# Tuning a minibinder against a DUF1559 protein

The starting design is an 82-residue minibinder that rests three helices against a DUF1559 domain-containing protein from Fimbriiglobus ruber.

Target sequence: MQKDGKKLLSWRVQILPYIDQDGLYKKFKLDEPWDSEHNKKVLEENLMPPVYALPGLTKPGEKATHLQVFVGNGAFFDADKPTAIKDVTDGTSNTIMAVNGAKAVPWTKPADIEFDPKADPKTSLLLYDDGYILLFADGSVRFASKNITADTLRKLITRAGGEVVDNRDF

Starting design: GAETENDRRVRRLNAGYAPAVAREYGGDDAAVERAIRRRERMLREAQAEVRPGDIDKMLAIWMLKPGISIKRNYLAAQRAAR

The predicted pose of the binder on its target:
């Protein structure tokens, strides 16, 4: 749900029914922002879904997550245009859907990473276990080397088909 | 086949979720197995139905696979402990 062109709640709330968290989903007021009195209370009184945490880093009771998506400028998610699913199906093993952002955000907050195609994307990423966790559109998880080049990472972030990324490149 | 370095890192990451799986399912391994089968069915159905612009379903499809992986890792660890 959006108000004044801004998202009220994170996609992390919207997918709760699909990750066995339907009970938690029903506690939110979907027509109120993440920081309304009601939705803040839901955040405070309930555990963050474990899949939004990182083992060894996220402390018990923590409500902030590093799990975020790149948005805009050809990234998988676009603020203004739907992504063509048919095209993604054929290239989904080479396109990043989600990452761990360097700065944690409250898991209910609609905050993600605006993709800047001219910046080194690594500056937006959390280094975890000596690498970068990349979650691909086909649902696979891979660790990229901390030495991955900015150009290789940009190719993985953008959804443009036909770009070849060798597994040895990351 | 031989396990790659990436496979080892993913397995270690998945193993870190075992306490959460145990809490969620109360140590009922059969319930974990049923949850895996439900998620696999949901994944197949969603992949067949997903349409352009359905961002929530795309994210849900994406989250189903890691969720299956952490549960499978948990069950493998349970079998090894017996």
């Amino acid at each position: 749900m959006q108000k004044d062109g801004k998202k009220l709640l994170s996609w992390r709330v919207q997918i709760l029914p699909y990750i066995d968290q339907d009970g938690l989903y029903k506690k939110f007021k979907l027509d109120e922002p993440w920081d309304s009195e009601h939705n803040k209370k839901v955040l405070e009184e309930n555990l963050m879904p474990p899949v939004y945490a990182l083992p060894g880093l996220t402390k018990p009771g923590e409500k902030a997550t590093h799990l975020q998506v790149f948005v805009g400028n050809g990234a998988f998610f676009d603020a203004d245009k739907p992504t063509a699913i048919k095209d993604v199906t054929d290239g989904t093993s080479n396109t990043i859907m989600a990452v761990n952002g360097a700065k944690a955000v409250p898991w209910t907050k609609p905050a993600d990473i605006e993709f800047d195609p001219k910046a080194d994307p690594k500056t937006s990423l959390l280094l975890y276990d000596d690498g970068y966790i990349l979650l691909f559109a086909d649902g696979s998880v891979r660790f990229a080397s901390k030495n991955i080049t900015a150009d290789t990472l940009r190719k993985l972030i953008t959804r443009a088909g036909g770009e070849v990324v060798d597994n040895r490149d990351f | 086949g031989a396990e790659t370095e990436n496979d080892r890192r993913v397995r270690r990451l998945n193993a870190g979720y075992a306490p959460a799986v145990a809490r969620e399912y109360g140590g009922d391994d059969a319930a974990v197995e049923r949850a895996i089968r439900r998620r696999e069915r949901m994944l197949r159905e969603a992949q067949a139905e997903v349409r352009p612009g359905d961002i929530d379903k795309m994210l849900a499809i994406w989250m189903l696979k890691p969720g299956i992986s952490i549960k499978r890792n948990y069950l493998a660890a349970q079998r090894a402990a017996r």

The binder's first helix lies across the target's Pro55, Ile133, Val141 and Phe143. Its second reaches the target's Tyr18 and Asp20, while its third covers a hydrophobic patch including Trp11, Ile15, Phe77, Met97 and Leu135.

Every structure and outcome here is a computed prediction, with no experiment to confirm it. Each mutant is built on, and compared with, the best design so far: the incumbent.

## 1. Binder Leu13 and Leu59

With methionine in place of Leu13 and isoleucine in place of Leu59, the mutant underperforms in silico. Position 13 loses the target's Pro55 and Tyr128, while position 59 trades the target's Met97 for Ile15. The leucine shapes may fit better, though either substitution could be responsible.

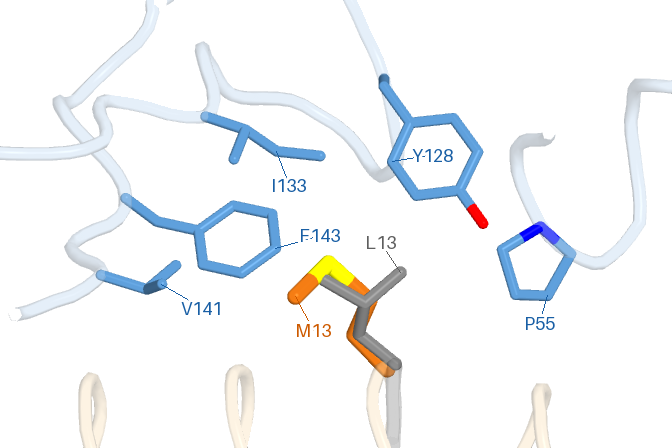
Methionine (new, orange) in place of Leu13 (old, gray), with target residues Pro55, Tyr128, Ile133 and Phe143 in blue. Dashes in these pictures mark polar contacts in a single prediction; the text goes by what most predictions agree on, which may be fewer bonds.

## 2. Binder Ala46 and Ile55

Valine in place of Ala46, together with aspartate in place of Ile55, increases predicted affinity. The larger valine reaches the target's Tyr18, where alanine had no stable contact. The aspartate stays against the target's Phe77 and adds a hydrogen bond to the Thr83 backbone. Either could help, and both enter the incumbent.

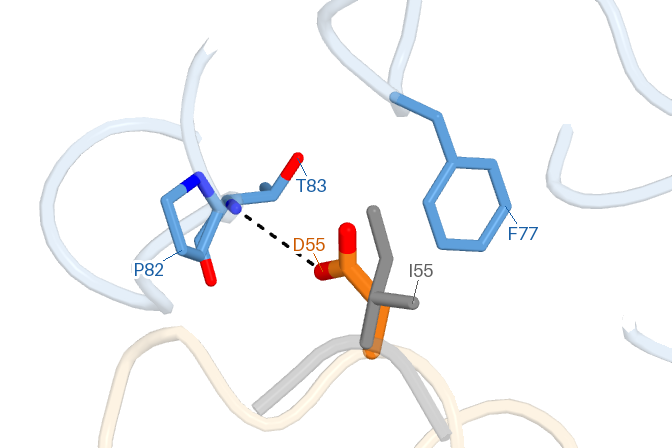
Aspartate in place of Ile55, beside target Phe77, Pro82 and Thr83.

## 3. Binder Leu64

Serine in place of Leu64 makes a poorer predicted binder. Leucine rests against the target's Ile19, whereas the small, polar serine only grazes Tyr18. Lost hydrophobic packing is the likely cost.

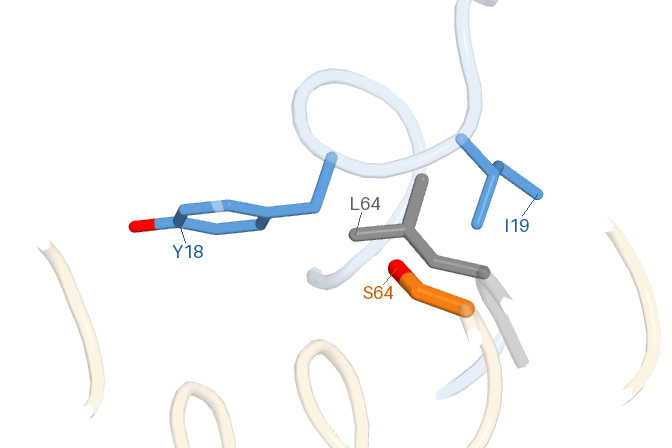
Serine in place of Leu64, near target Tyr18 and Ile19.

## 4. Binder Gly53

The calculation disfavors serine in place of Gly53. This loop glycine forms a main-chain hydrogen bond with the target's Thr83, which disappears as serine merely brushes Pro82. The loop may need a conformation that glycine adopts more easily.

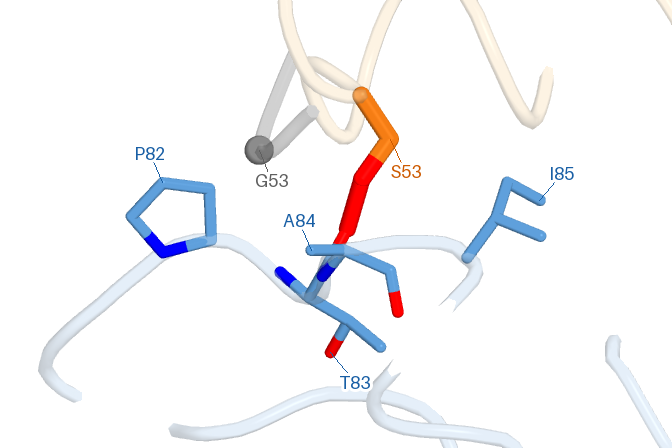
Serine in place of Gly53, alongside target Pro82 through Ile85.

## 5. Binder Glu24

Glutamine in place of Glu24 leaves predicted affinity about level. Both side chains only skim the target near Pro50, so the charge seems to matter little. The incumbent stays.

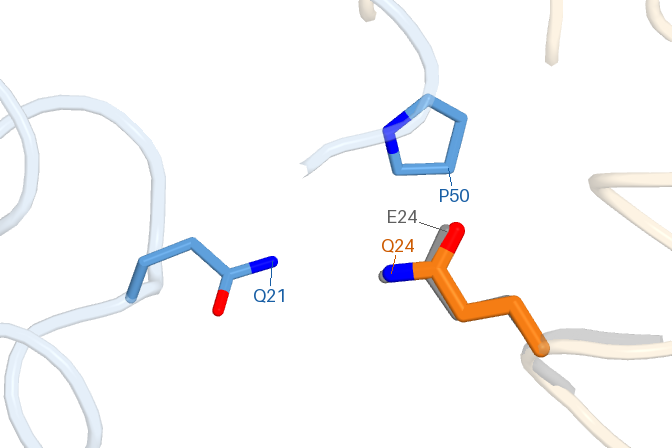
Glutamine in place of Glu24, near target Gln21 and Pro50.

## 6. Binder Arg9

Histidine in place of Arg9 roughly ties the incumbent in silico and is not kept. It still lies against the target's Phe143 but gives up arginine's hydrogen bonds to the backbone of Asp129 and Asp130, suggesting these are dispensable.

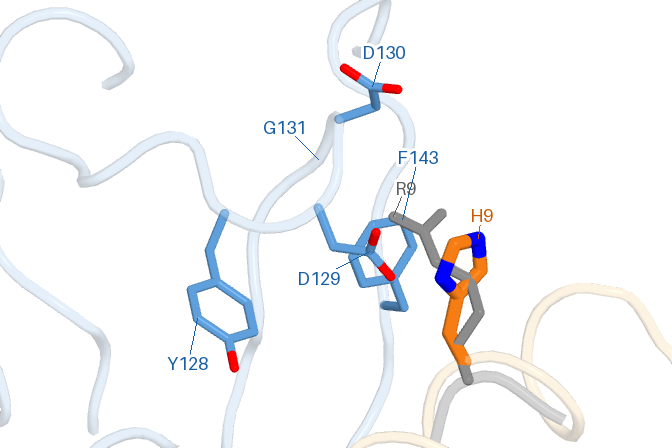
Histidine in place of Arg9, by target Asp129, Asp130 and Phe143.

## 7. Binder Pro66

Valine in place of Pro66 brings a predicted gain and is carried forward. Neither residue holds a lasting target contact, so the effect appears indirect. Replacing proline restores a backbone NH and may let the end of the third helix settle differently. Elsewhere, binder Val50 now meets the target's Ile85, and binder Arg39 pairs with the target's Asp20.

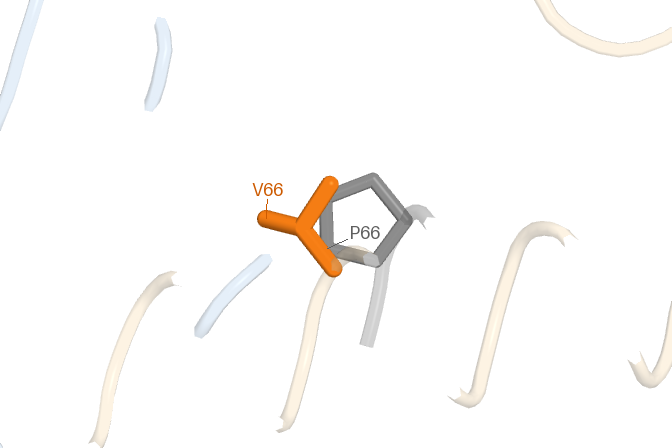
Valine in place of Pro66, with no target residue close enough to draw.

## 8. Binder Trp62

The mutant with valine in place of Trp62 outperforms the incumbent in silico and succeeds it. Tryptophan touches the target's Leu67, Met97, Ala98, Leu135 and Ala137 and hydrogen-bonds to the Phe136 backbone. Valine loses that bond, Leu67 and Ala98, but adds Gly139, while binder Met63 picks up the target's Leu67. A compact side chain may let the helix seat more comfortably.

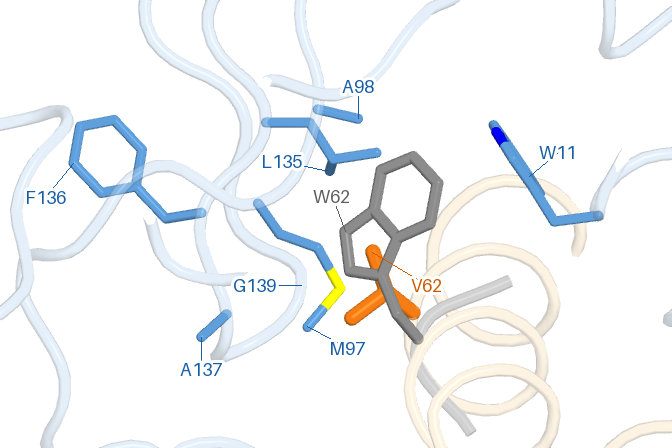
Valine in place of Trp62, among target Met97, Leu135, Ala137 and Gly139.

## 9. Binder Tyr17

Phenylalanine in place of Tyr17 makes no clear difference to predicted affinity and is set aside. Without the hydroxyl, the hydrogen bond to the target's Ala53 backbone goes, but the ring packs against Ala53 and Pro55, which apparently suffices.

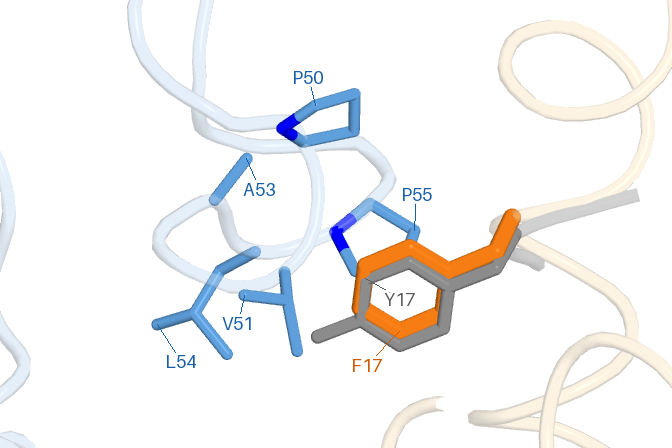
Phenylalanine in place of Tyr17, next to target Ala53 and Pro55.

## 10. Binder Asp56

The calculation is indifferent to glutamate in place of Asp56, so aspartate remains. The longer acid retains the target's Gln14 and reaches Tyr18, but binder Lys57 loses that same tyrosine, perhaps canceling any benefit.

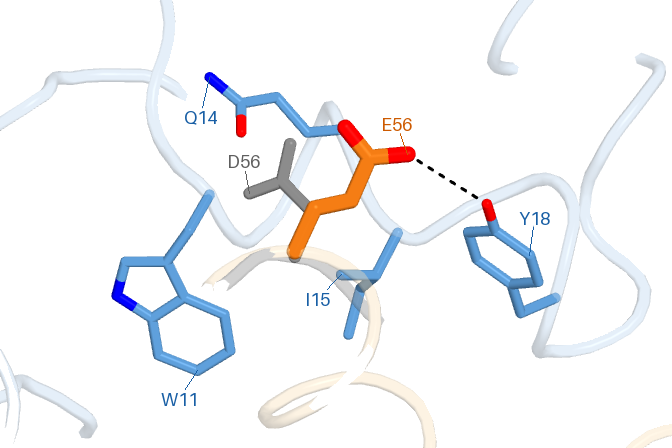
Glutamate in place of Asp56, near target Gln14 and Tyr18.

## 11. Binder Tyr17 and Val66

Combining phenylalanine in place of Tyr17 with alanine in place of Val66 gives a comparable predicted binder, and neither is adopted. The phenylalanine behaves as before. Valine, which by now touches the target's Leu135, gives way to an alanine that scarcely reaches Val51. This hints that the earlier gain at position 66 came mostly from removing proline.

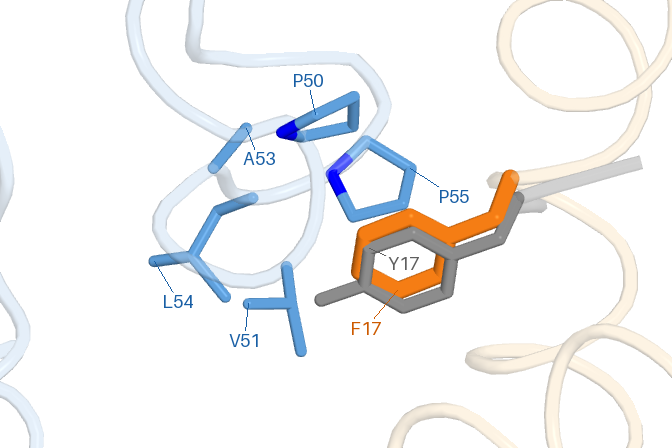
Phenylalanine in place of Tyr17, with target Pro50, Ala53 and Pro55.

## 12. Binder Tyr17 and Asp56

Predicted affinity decreases with lysine in place of Tyr17 and tryptophan in place of Asp56. Both keep their target partners: Ala53 and Pro55 for lysine, Gln14 for tryptophan. However, binder Ala20 leaves the target's Pro50, and binder Asn6 loses its hydrogen bond to the target's Val141. The first helix may shift, but neither substitution can be singled out.

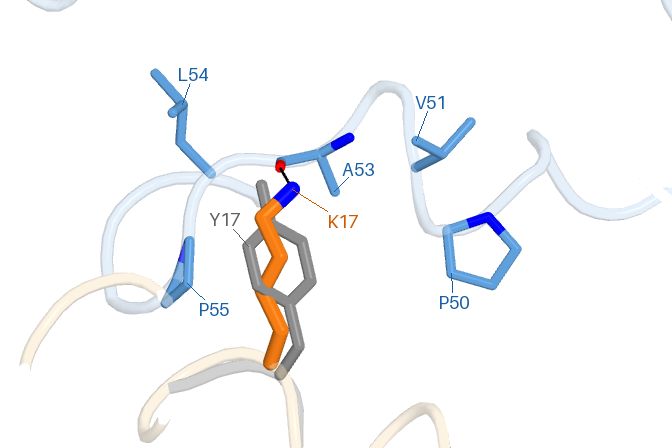
Lysine in place of Tyr17, beside target Ala53 and Pro55.

## 13. Binder Lys57

Methionine in place of Lys57 performs much like the incumbent in silico, which is retained. Both long side chains lean on the target's Tyr18, so the positive charge seems unnecessary.

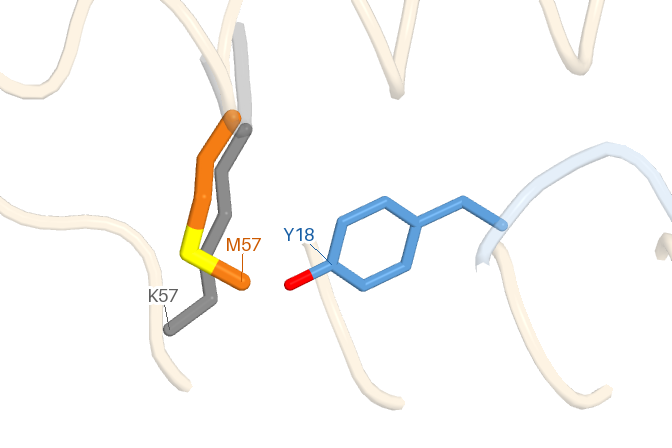
Methionine in place of Lys57, with target Tyr18.

## 14. Binder Arg9

Tyrosine in place of Arg9 yields neither a predicted gain nor a loss, and arginine stays. The tyrosine hydrogen-bonds to the target's Asp129 and packs against Ile133 and Phe143. That wider contact may be offset by binder Arg12 losing its salt bridge to the target's Asp129.

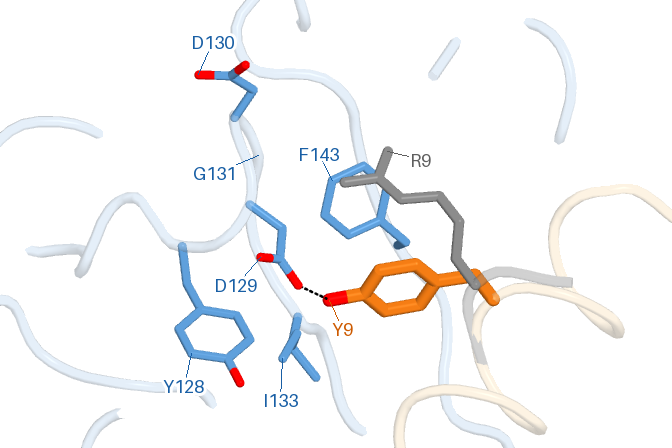
Tyrosine in place of Arg9, among target Asp129, Ile133 and Phe143.

## 15. Binder Leu13 and Asp56

With tryptophan in place of Leu13 and leucine in place of Asp56, predicted affinity is essentially unchanged, and the pair is dropped. Tryptophan keeps the target's Pro55, Tyr128 and Ile133, exchanging Phe143 for Val141. Leucine adds the target's Trp11 and Ile15 to Gln14. The extra hydrophobic bulk brings no net benefit, though opposing effects could be hidden.

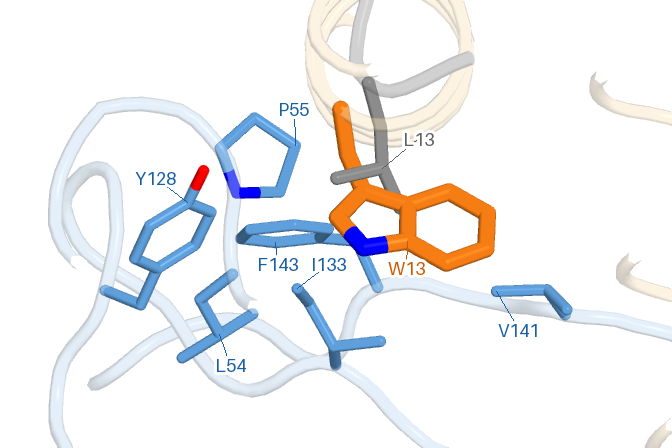
Tryptophan in place of Leu13, among target Pro55, Tyr128, Ile133, Val141 and Phe143.

## 16. Binder Met58

Leucine in place of Met58 is about as good a predicted binder, so the incumbent stands. The shorter side chain holds the target's Thr83 and Val88 but releases Phe76 and Ile85, suggesting that methionine's full reach is optional.

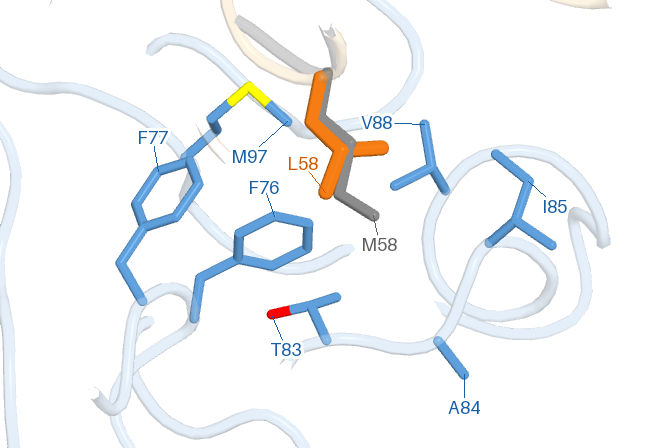
Leucine in place of Met58, near target Phe76, Thr83, Ile85 and Val88.

## 17. Binder Tyr17

Tryptophan in place of Tyr17 is disfavored by the calculation. It preserves the contacts with the target's Ala53 and Pro55, yet binder Asn6 again loses its bond to the target's Val141, and binder Ala20 parts from the target's Pro50. Since phenylalanine is tolerated, the larger ring may be nudging the helix out of position.

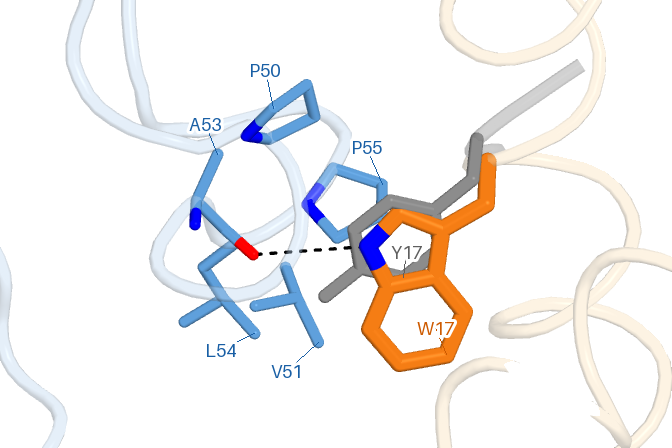
Tryptophan in place of Tyr17, by target Pro50, Ala53 and Pro55.

## 18. Binder Val66

Isoleucine in place of Val66 leaves predicted affinity near where it was, and valine is kept. Isoleucine touches the target's Val141 as well as Leu135, but binder Val62 loses that leucine. As with alanine, size seems to matter little here.

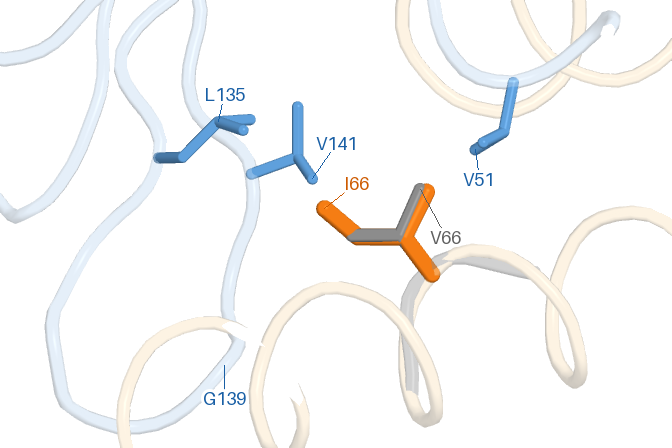
Isoleucine in place of Val66, near target Leu135 and Val141.

## What this target wants

The best design is mutant 8, carrying Val46, Asp55, Val62 and Val66. It is a far better predicted binder than the start, with a confidently modelled interface.

Final design: GAETENDRRVRRLNAGYAPAVAREYGGDDAAVERAIRRRERMLREVQAEVRPGDDDKMLAIVMLKVGISIKRNYLAAQRAAR

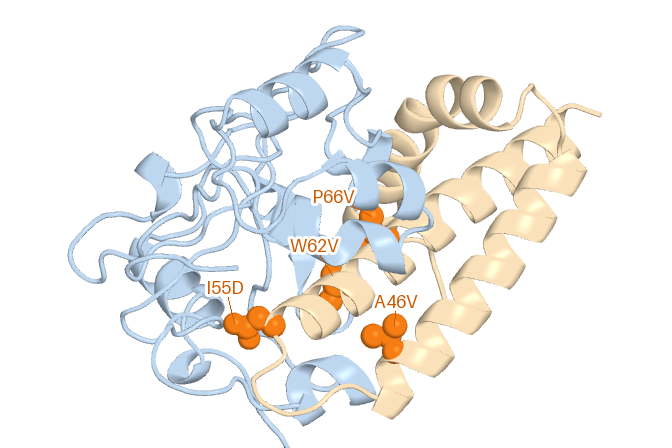
The final complex, with the target pale blue, the binder pale orange and side chains that differ from the start as orange spheres.

The predictions favor a hydrophobic face on the binder's third helix. Leu59, Met63 and Leu64 cover the target's Trp11, Ile15 and Ile19, while methionine or leucine at binder position 58 meets the target's Val88. They prefer compact valine to tryptophan at 62, a nonpolar residue other than proline at 66, and glycine in the loop at 53. Val46 and Asp55 are favored as a pair.

On the binder's first helix, the predictions support leucine at 13, against the target's Ile133 and Phe143, and tyrosine or phenylalanine at 17, against its Pro55. Binder Arg12, Arg38 and Arg39 form modelled salt bridges with the target's Asp129 and Asp20, though their importance is untested. Binder positions 9, 24 and 57 tolerate losing their charge.

The calculation argues against serine at binder position 53 or 64 and tryptophan at 17, as well as Met13 with Ile59 and Lys17 with Trp56. Overall, it appears to reward a good fit more than added bulk.